The target was a STAS domain-containing protein from Streptomycetaceae.

Target sequence: MAGLTVTRGSMPQGPVLFLDGEVDLYSVPALADALEDVVDLCPPGAPVTVDMAQVEFCDSSGLNALLQARARATRRSVAVHVARPSPQVARLLDVTATAELLLPPSPGAD

Starting minibinder sequence: SMDVKKKIEKVKEILKEYGFEKEAEEAIKKFKEKGLSDEEILIRLIFGQGLRNPKLDKEVVKRMVKLLFEN

Computed backbone of the complex, before any changes:
């Protein structure tokens, strides 16, 4: 199984987690721990960004981990957004109707 | 509730309907050789062979994803 590498970084709007690899049952614990740590350090109102440009596979376990992290962050007034979803991840979010929850709003794109 | 092996066969039938039976069978063989369980194979078929395939429209992929959650 391919693993997942989680790299922490910063953007002007807030912290970023760069994901590289596959998000599945085996990698979810590492992702969940990284998200919890970053959200705990985040001030209210700042978003946490999960960059998924290098994630070519995400399944229901991965989606659930992202949604659970978002729910926990919301209790601290912290947003969690996915950035740069790969084609597979973008389609996952679309098919499951979770894009509005996890992708930042697109100004005027509608 | 539907067992995992039946779900795998239904996903294979959907992939066959759209002309991807050979790819599905090759993927299943490869996953079994890697030691994946039936549940892992089902997940890889849906989120890999199905979801990743741009020639399958959104409603087809939704059918596959719904099978995963049926009890």
């Amino acid at each position: 199984m391919a693993g997942l590498t989680v790299t922490r970084g910063s953007m002007p709007q807030g912290p970023v987690l760069f994901l590289d690899g596959e998000v599945d049952l085996y990698s979810v614990p590492a992702l969940a721990d990284a998200l919890e740590d970053v959200v705990d350090l985040c001030p209210p109102g700042a978003p946490v960004t999960v960059d998924m440009a290098q994630v070519e596979f995400c399944d229901s376990s991965g989606l659930n981990a992202l949604l659970q992290a978002r729910a926990r962050a919301t209790r601290r007034s912290v947003a969690v957004h996915v950035a740069r979803p790969s084609p597979q991840v973008a389609r996952l979010l679309d098919v499951t109707a979770t894009a509005e929850l996890l992708l930042p709003p697109s100004p005027g794109a509608d | 509730s539907m067992d995992v092996k039946k779900k795998i066969e239904k996903v294979k039938e959907i992939l066959k309907e759209y002309g991807f039976e050979k790819e599905a069978e090759e993927a299943i063989k490869k996953f079994k050789e890697k030691g994946l369980s039936d549940e892992e194979i089902l997940i890889r078929l849906i989120f890999g062979q199905g979801l990743r395939n741009p020639k399958l429209d959104k409603e087809v992929v939704k059918r596959m994803v719904k099978l995963l959650f049926e009890n």

However plausible they seem, the structures and binding effects below were computed, not measured.

In the first mutant, with tyrosine in place of the binder's Leu36 and alanine in place of Ile43, the predicted interaction with the target was strengthened. Ala43, in helix 3, packed against the target's Asp59 as isoleucine had, while loop residue 36 lost a glancing contact with the target's Met1. The binder's Glu40 lost its hydrogen bond to the target's Tyr26 and lay near the like-charged Asp24 and Asp59. These contacts did not explain the gain, but the mutant became the current lead.

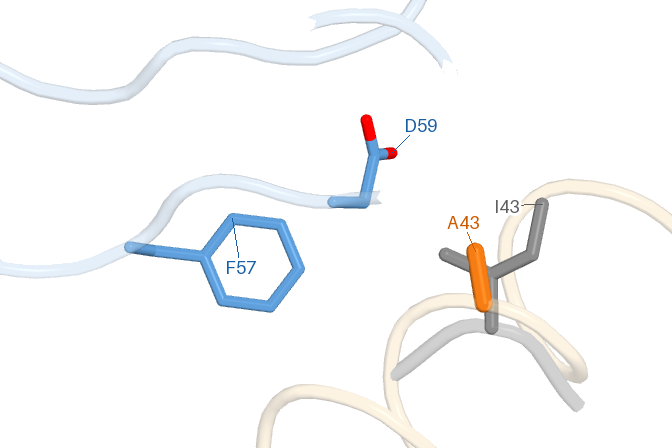
Alanine in place of Ile43 near the target's Phe57 and Asp59, with the old side chain gray, the new one orange and target residues blue. In every panel, a dashed line is a polar contact in that particular model; the description keeps to bonds found in a majority of the models.

Aspartate in place of the binder's Glu25, with glutamine in place of Arg44, rendered it far less sticky in the model, with no reliable pose. Glu25, in helix 2, had made no lasting contact. Arg44, in helix 3, had formed salt bridges with the target's Glu22 and Asp24 and rested against Phe57. Neutral glutamine cannot pair charges with those acids, making it the likelier cause.

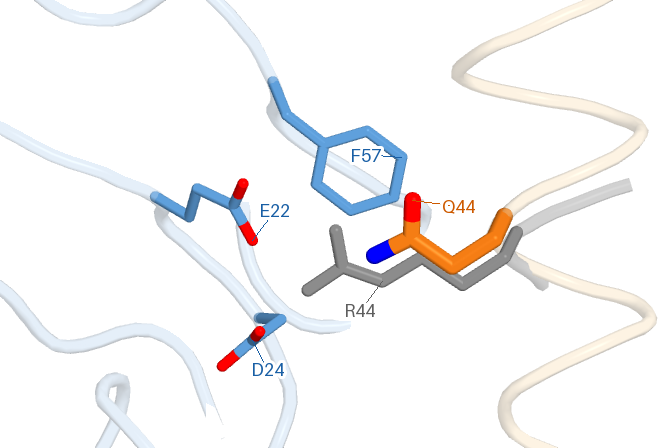
Glutamine in place of Arg44, with the target's Glu22, Asp24 and Phe57.

Phenylalanine in place of the binder's Arg44 was evaluated with tryptophan in place of Leu56, and the result was a much looser predicted binder than the current lead. No dependable pose emerged. An aromatic ring might suit the target's Phe57 but offers its acids no charge. The bulky tryptophan may also have disturbed the loop where Leu56 made a backbone hydrogen bond with the target's Arg91.

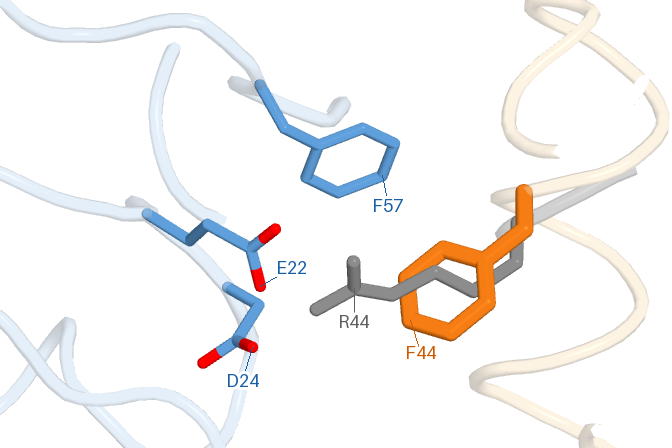
Phenylalanine in place of Arg44, overlaid on the earlier pose by the target's Glu22, Asp24 and Phe57.

Glutamine in place of the binder's Arg44 and asparagine in place of Leu56 produced far looser computed binding than the current lead, and the binder could not be placed with confidence. Asparagine could in principle keep the backbone bond to the target's Arg91, so suspicion fell again on the missing positive charge.

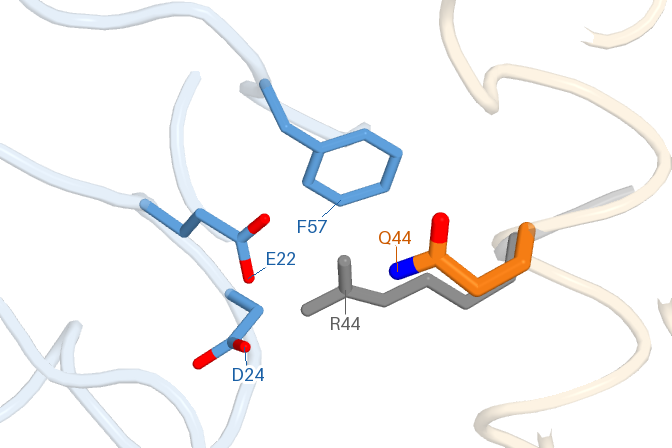
Glutamine in place of Arg44, overlaid on the earlier pose by the target's Glu22, Asp24 and Phe57.

With tyrosine in place of the binder's Phe47, predicted binding got much worse, leaving no trustworthy pose. Phe47, in helix 3, had nestled among the target's Phe57, Asp59, Ser60 and Leu92, with a backbone hydrogen bond to Gln88. In this version of the binder, the added hydroxyl may have lacked room or a partner.

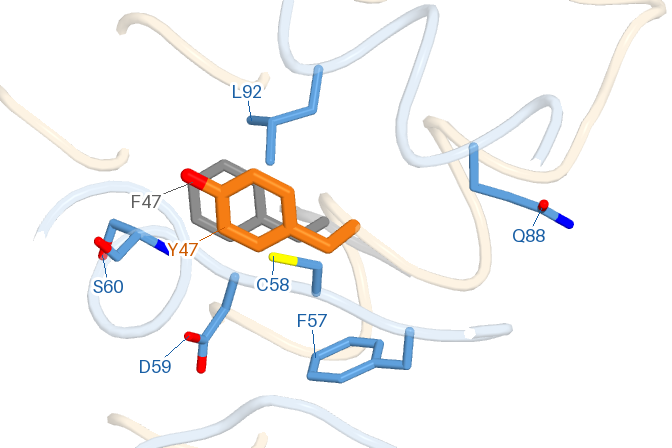
Tyrosine in place of Phe47, with the target's Phe57, Asp59, Ser60, Gln88 and Leu92.

The model said that tyrosine in place of the binder's Leu51 and glutamate in place of Pro54 greatly weakened the interface, and it found no convincing pose. Leu51, in helix 3, had packed against the target's Gln88, Arg91, Leu92 and Val95, whereas Pro54 only grazed Arg91. A large ring may have overfilled the leucine's site, or losing proline may have loosened the loop.

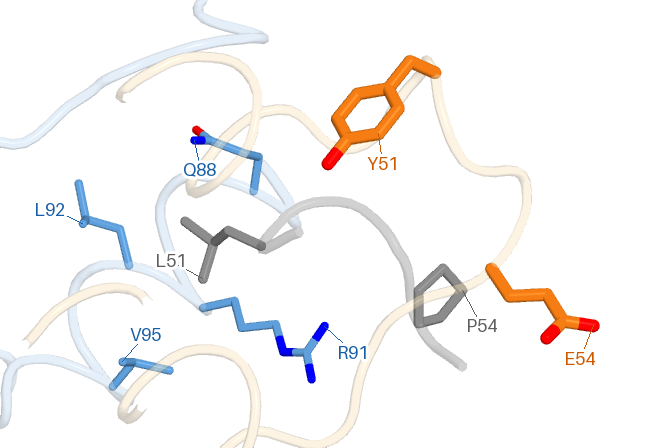
Tyrosine in place of Leu51 and glutamate in place of Pro54, overlaid on the earlier pose by the target's Gln88, Arg91, Leu92 and Val95.

In the mutant with leucine in place of the binder's Ala43 and histidine in place of Arg44, the predicted interaction was sharply weakened and the pose uncertain. Histidine is shorter than arginine and mostly neutral, a poor match for the target's Glu22 and Asp24. Leucine may also have crowded the target's Asp59, although isoleucine had fitted there.

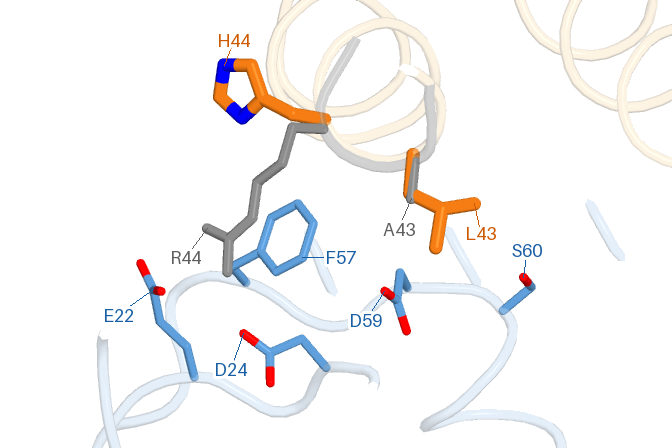
Leucine in place of Ala43 and histidine in place of Arg44, overlaid on the earlier pose by the target's Glu22, Asp24, Phe57 and Asp59.

Arginine in place of the binder's Tyr36, alanine in place of Glu40, lysine in place of Leu51 and methionine in place of Leu56 rendered it far less sticky in the prediction, with no settled pose. No single edit could be blamed, but lysine would bring a charge to the target's hydrophobic Leu92 and Val95, beside the positive Arg91.

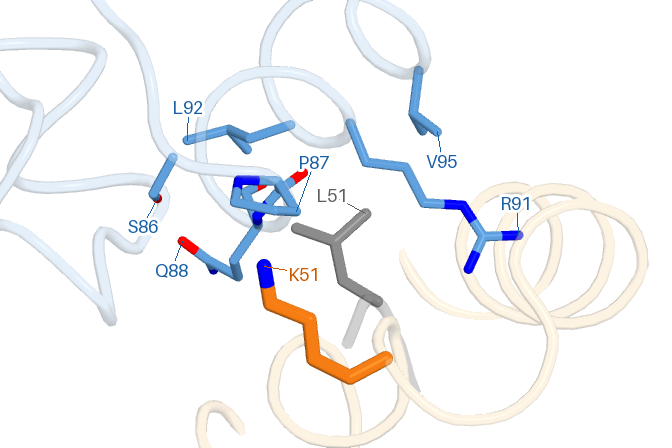
Lysine in place of Leu51, overlaid on the earlier pose by the target's Gln88, Arg91, Leu92 and Val95.

Leucine in place of the binder's Arg44 was evaluated with glutamate in place of Lys62, giving a much looser predicted binder that lacked a credible pose. Lys62, in helix 4, had only brushed the target's Val95, while leucine could not replace the salt bridges to Glu22 and Asp24. The shared pattern suggested that Arg44 was an anchor, though it had never been changed alone.

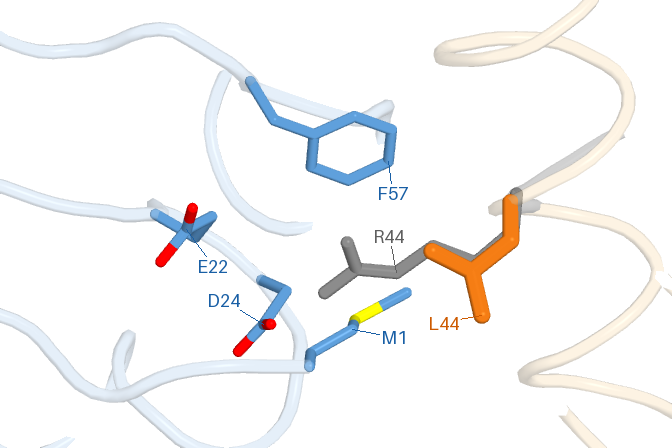
Leucine in place of Arg44, with the target's Glu22, Asp24 and Phe57.

Isoleucine in place of the binder's Val65, compared with the current lead, produced tighter computed binding. Valine, in helix 4, had lightly touched the target's Val95, and isoleucine reached Thr96 as well. Both contacts were faint, but the extra carbon probably filled the edge of the interface better. This mutant became the current lead.

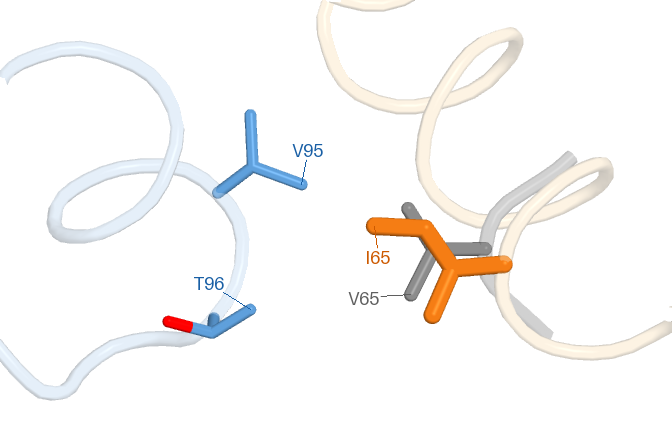
Isoleucine in place of Val65, with the target's Val95 and Thr96.

With leucine in place of the binder's Gly35, alanine in place of Glu40, tyrosine in place of Phe47 and phenylalanine in place of Leu68, predicted binding got better. Tyr47 kept the phenylalanine's contacts and added a hydrogen bond to the target's Ser60. Ala40 still packed against the target's Tyr26, without glutamate's hydrogen bond but also without a negative charge near Asp24 and Asp59. The binder's Leu35 made no stable contact, its Phe68 skimmed Ser60 as leucine had, and its Phe69 now leaned on that serine.

Tyrosine at 47 had fared badly alone, so its effect apparently depended on its surroundings, perhaps including Ile65. No edit could be credited individually, and all four were carried into the current lead.

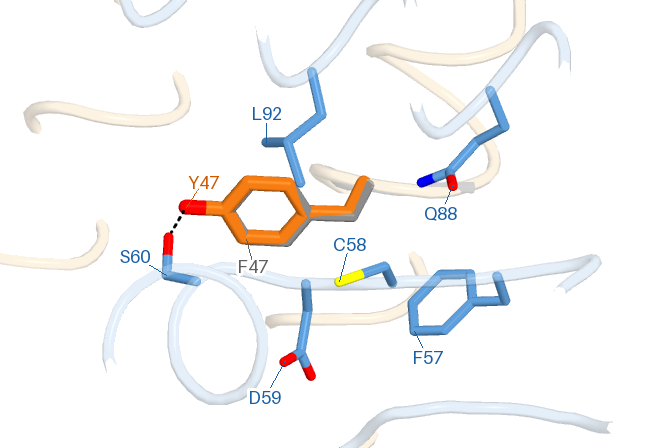
Tyrosine in place of Phe47, with the target's Phe57, Asp59, Ser60, Gln88 and Leu92.

The model said that proline in place of the binder's Ala43, arginine in place of Tyr47, lysine in place of Gly50 and histidine in place of Lys62 severely weakened the interface. It offered no reliable pose. Proline could have kinked helix 3, arginine removed the ring lying against the target's Phe57 and Leu92, and lysine put a like charge near the target's Arg91. Any of these might have sufficed.

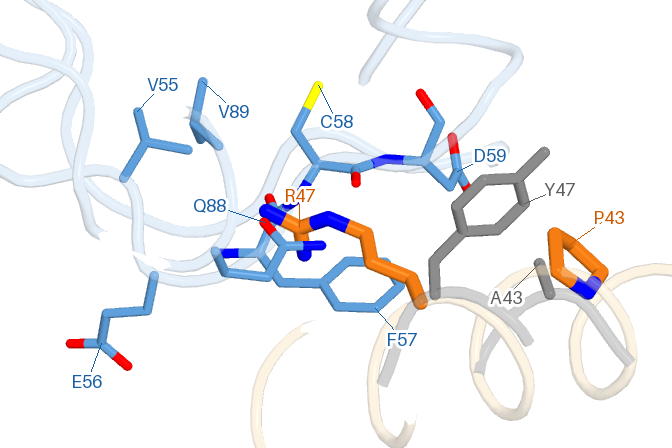
Arginine in place of Tyr47 and proline in place of Ala43, overlaid on the earlier pose by the target's Phe57, Asp59 and Gln88.

In the mutant with glutamate in place of the binder's Gln49 and leucine in place of Val61, the predicted interaction was strengthened. Position 49 made no persistent contact before or after. Leu61, in helix 4, kept valine's packing on the target's Val95 and extended to Arg91. Meanwhile, the binder's Leu51 stopped packing on both, and its Lys62 eased off Val95. The longer leucine seemed to take over this patch, though the edits were not separated. Both entered the current lead.

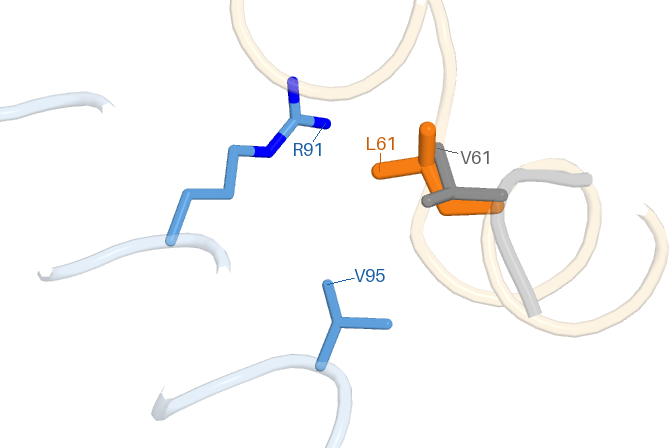
Leucine in place of Val61, with the target's Arg91 and Val95.

Alanine in place of the binder's Leu15 rendered it about as sticky as before in the model. Neither side chain at this helix 1 position engaged the target, and the current lead was kept.

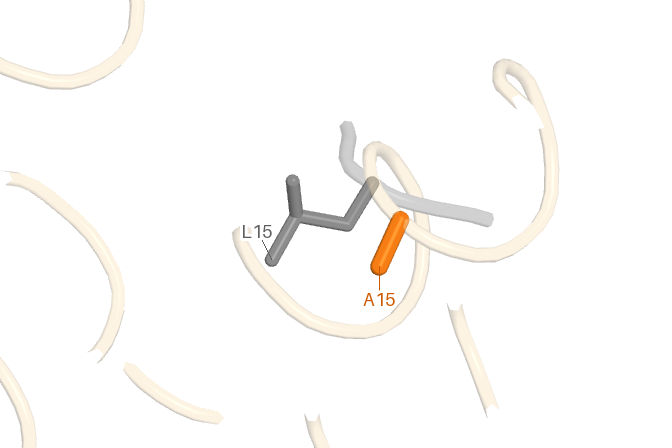
Alanine in place of Leu15, with no target residue close enough to draw.

Glutamate in place of the binder's Lys6 was evaluated with alanine in place of Leu15, and the result was predicted to bind about as tightly as the current lead. Both positions lay in helix 1, off the interface, which probably explained why even a charge reversal mattered little. Neither edit was retained.

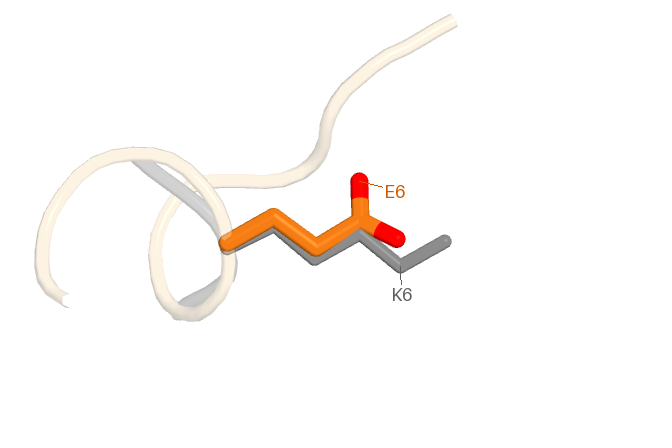
Glutamate in place of Lys6, with no target residue close enough to draw.

Isoleucine in place of the binder's Tyr36, isoleucine in place of Gly48, asparagine in place of Leu61 and threonine in place of Ile65 produced far looser computed binding, with no dependable pose. In the current lead, Tyr36 packed against the target's Met1 and Tyr26 and hydrogen-bonded to the backbone of Ala2, a bond isoleucine's side chain cannot make. Added bulk at 48 may have crowded the target's Phe57, and the polar replacements in helix 4 probably suited its Val95 poorly.

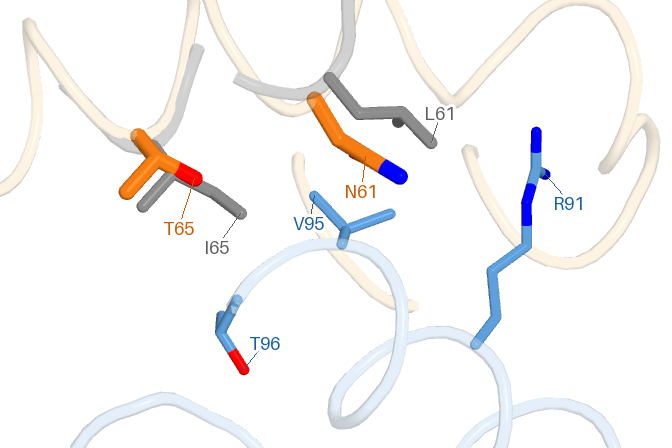
Asparagine in place of Leu61 and threonine in place of Ile65, overlaid on the earlier pose by the target's Arg91, Val95 and Thr96.

With alanine in place of the binder's Pro54 and glutamine in place of Leu61, predicted binding got much worse and the pose became uncertain. As with asparagine, a polar amide seemed a poor substitute for leucine against the target's Val95 and Arg91. However, both mutants lacking Pro54 had fared badly, so loop rigidity may also have mattered.

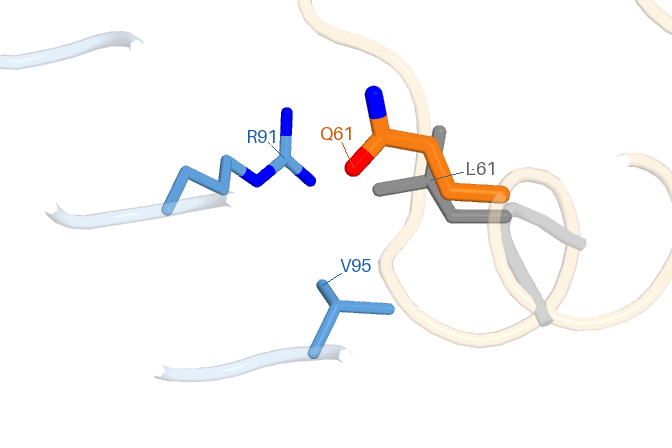
Glutamine in place of Leu61, overlaid on the earlier pose by the target's Arg91 and Val95.

The model said that serine in place of the binder's Asp3 left the interface essentially intact. This loop position near the N-terminus had no lasting target contact with either residue, and the edit was not adopted.

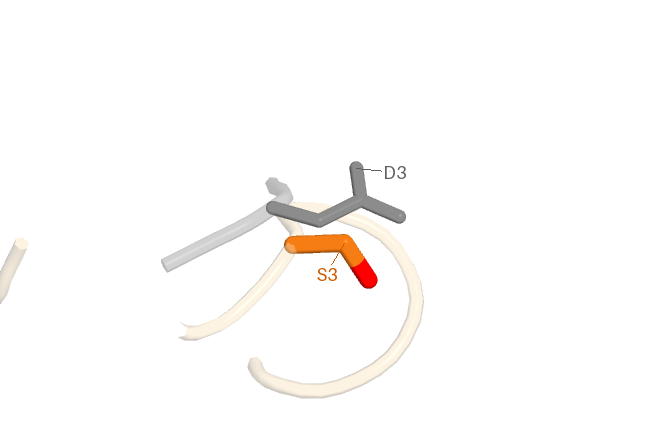
Serine in place of Asp3, with no target residue close enough to draw.

In the mutant with phenylalanine in place of the binder's Leu51 and arginine in place of Lys62, the predicted interaction was greatly weakened. Phe51 kept the backbone hydrogen bond to the target's Arg91 and the packing on Leu92, but traded Gln88 for packing on Arg91 and Val95. Arg62 gained a hydrogen bond to the backbone of the target's Val95. These contacts did not account for the drop, though the ring may have competed for space with the binder's Leu61.

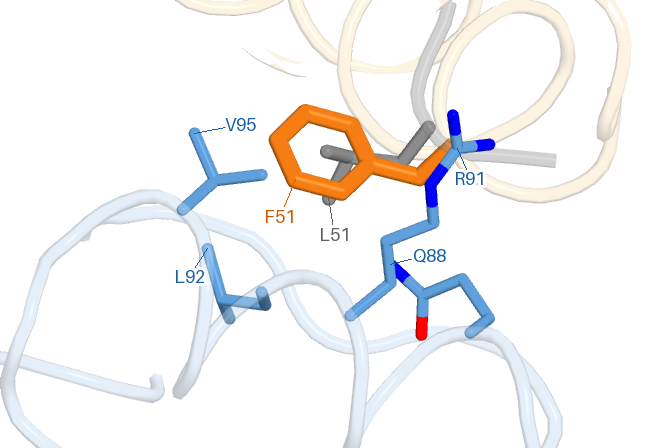
Phenylalanine in place of Leu51, with the target's Gln88, Arg91, Leu92 and Val95.

The best design overall was the mutant that introduced Glu49 and Leu61, and it also carried Leu35, Tyr36, Ala40, Ala43, Tyr47, Ile65 and Phe68. It was predicted to bind far better than the starting design, with a confidently modelled interface.

Final sequence: SMDVKKKIEKVKEILKEYGFEKEAEEAIKKFKEKLYSDEAILARLIYGEGLRNPKLDKEVLKRMIKLFFEN

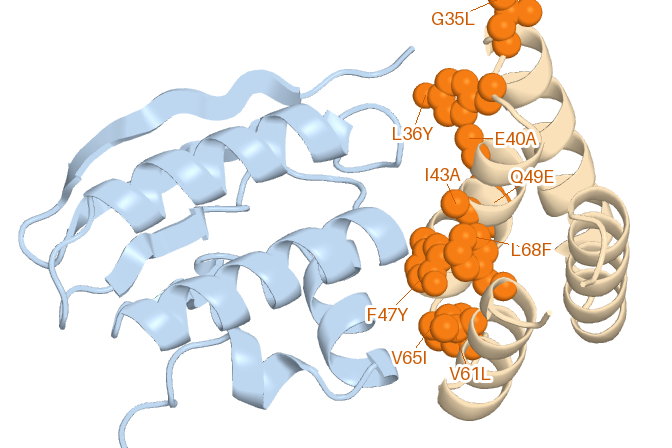
The final complex, with the target pale blue, the binder pale orange and side chains that differ from the start as orange spheres.

Against this target, the predictions favored arginine at binder position 44 for the target's Glu22 and Asp24, and an aromatic ring at 47 against Phe57 and Leu92, with tyrosine working only alongside other edits. They favored aliphatic side chains on the target's Arg91, Leu92 and Val95, supplied by Leu51, Leu61 and, at the edge, Ile65. The preferred design also had small residues at 40 and 43, and Tyr36 against the target's Met1 and Tyr26. Throughout, its Arg52 bonded to the backbone of the target's Glu56, its Asn53 and Leu56 made backbone bonds to Arg91, and its Lys58 paired with Asp94.

Mostly on the evidence of combined edits, the predictions argued against removing the charge at binder position 44, placing a ring or charge at 51, making 61 polar, or putting proline within helix 3. The edits tried at 3, 6 and 15, away from the target, offered no predicted gain.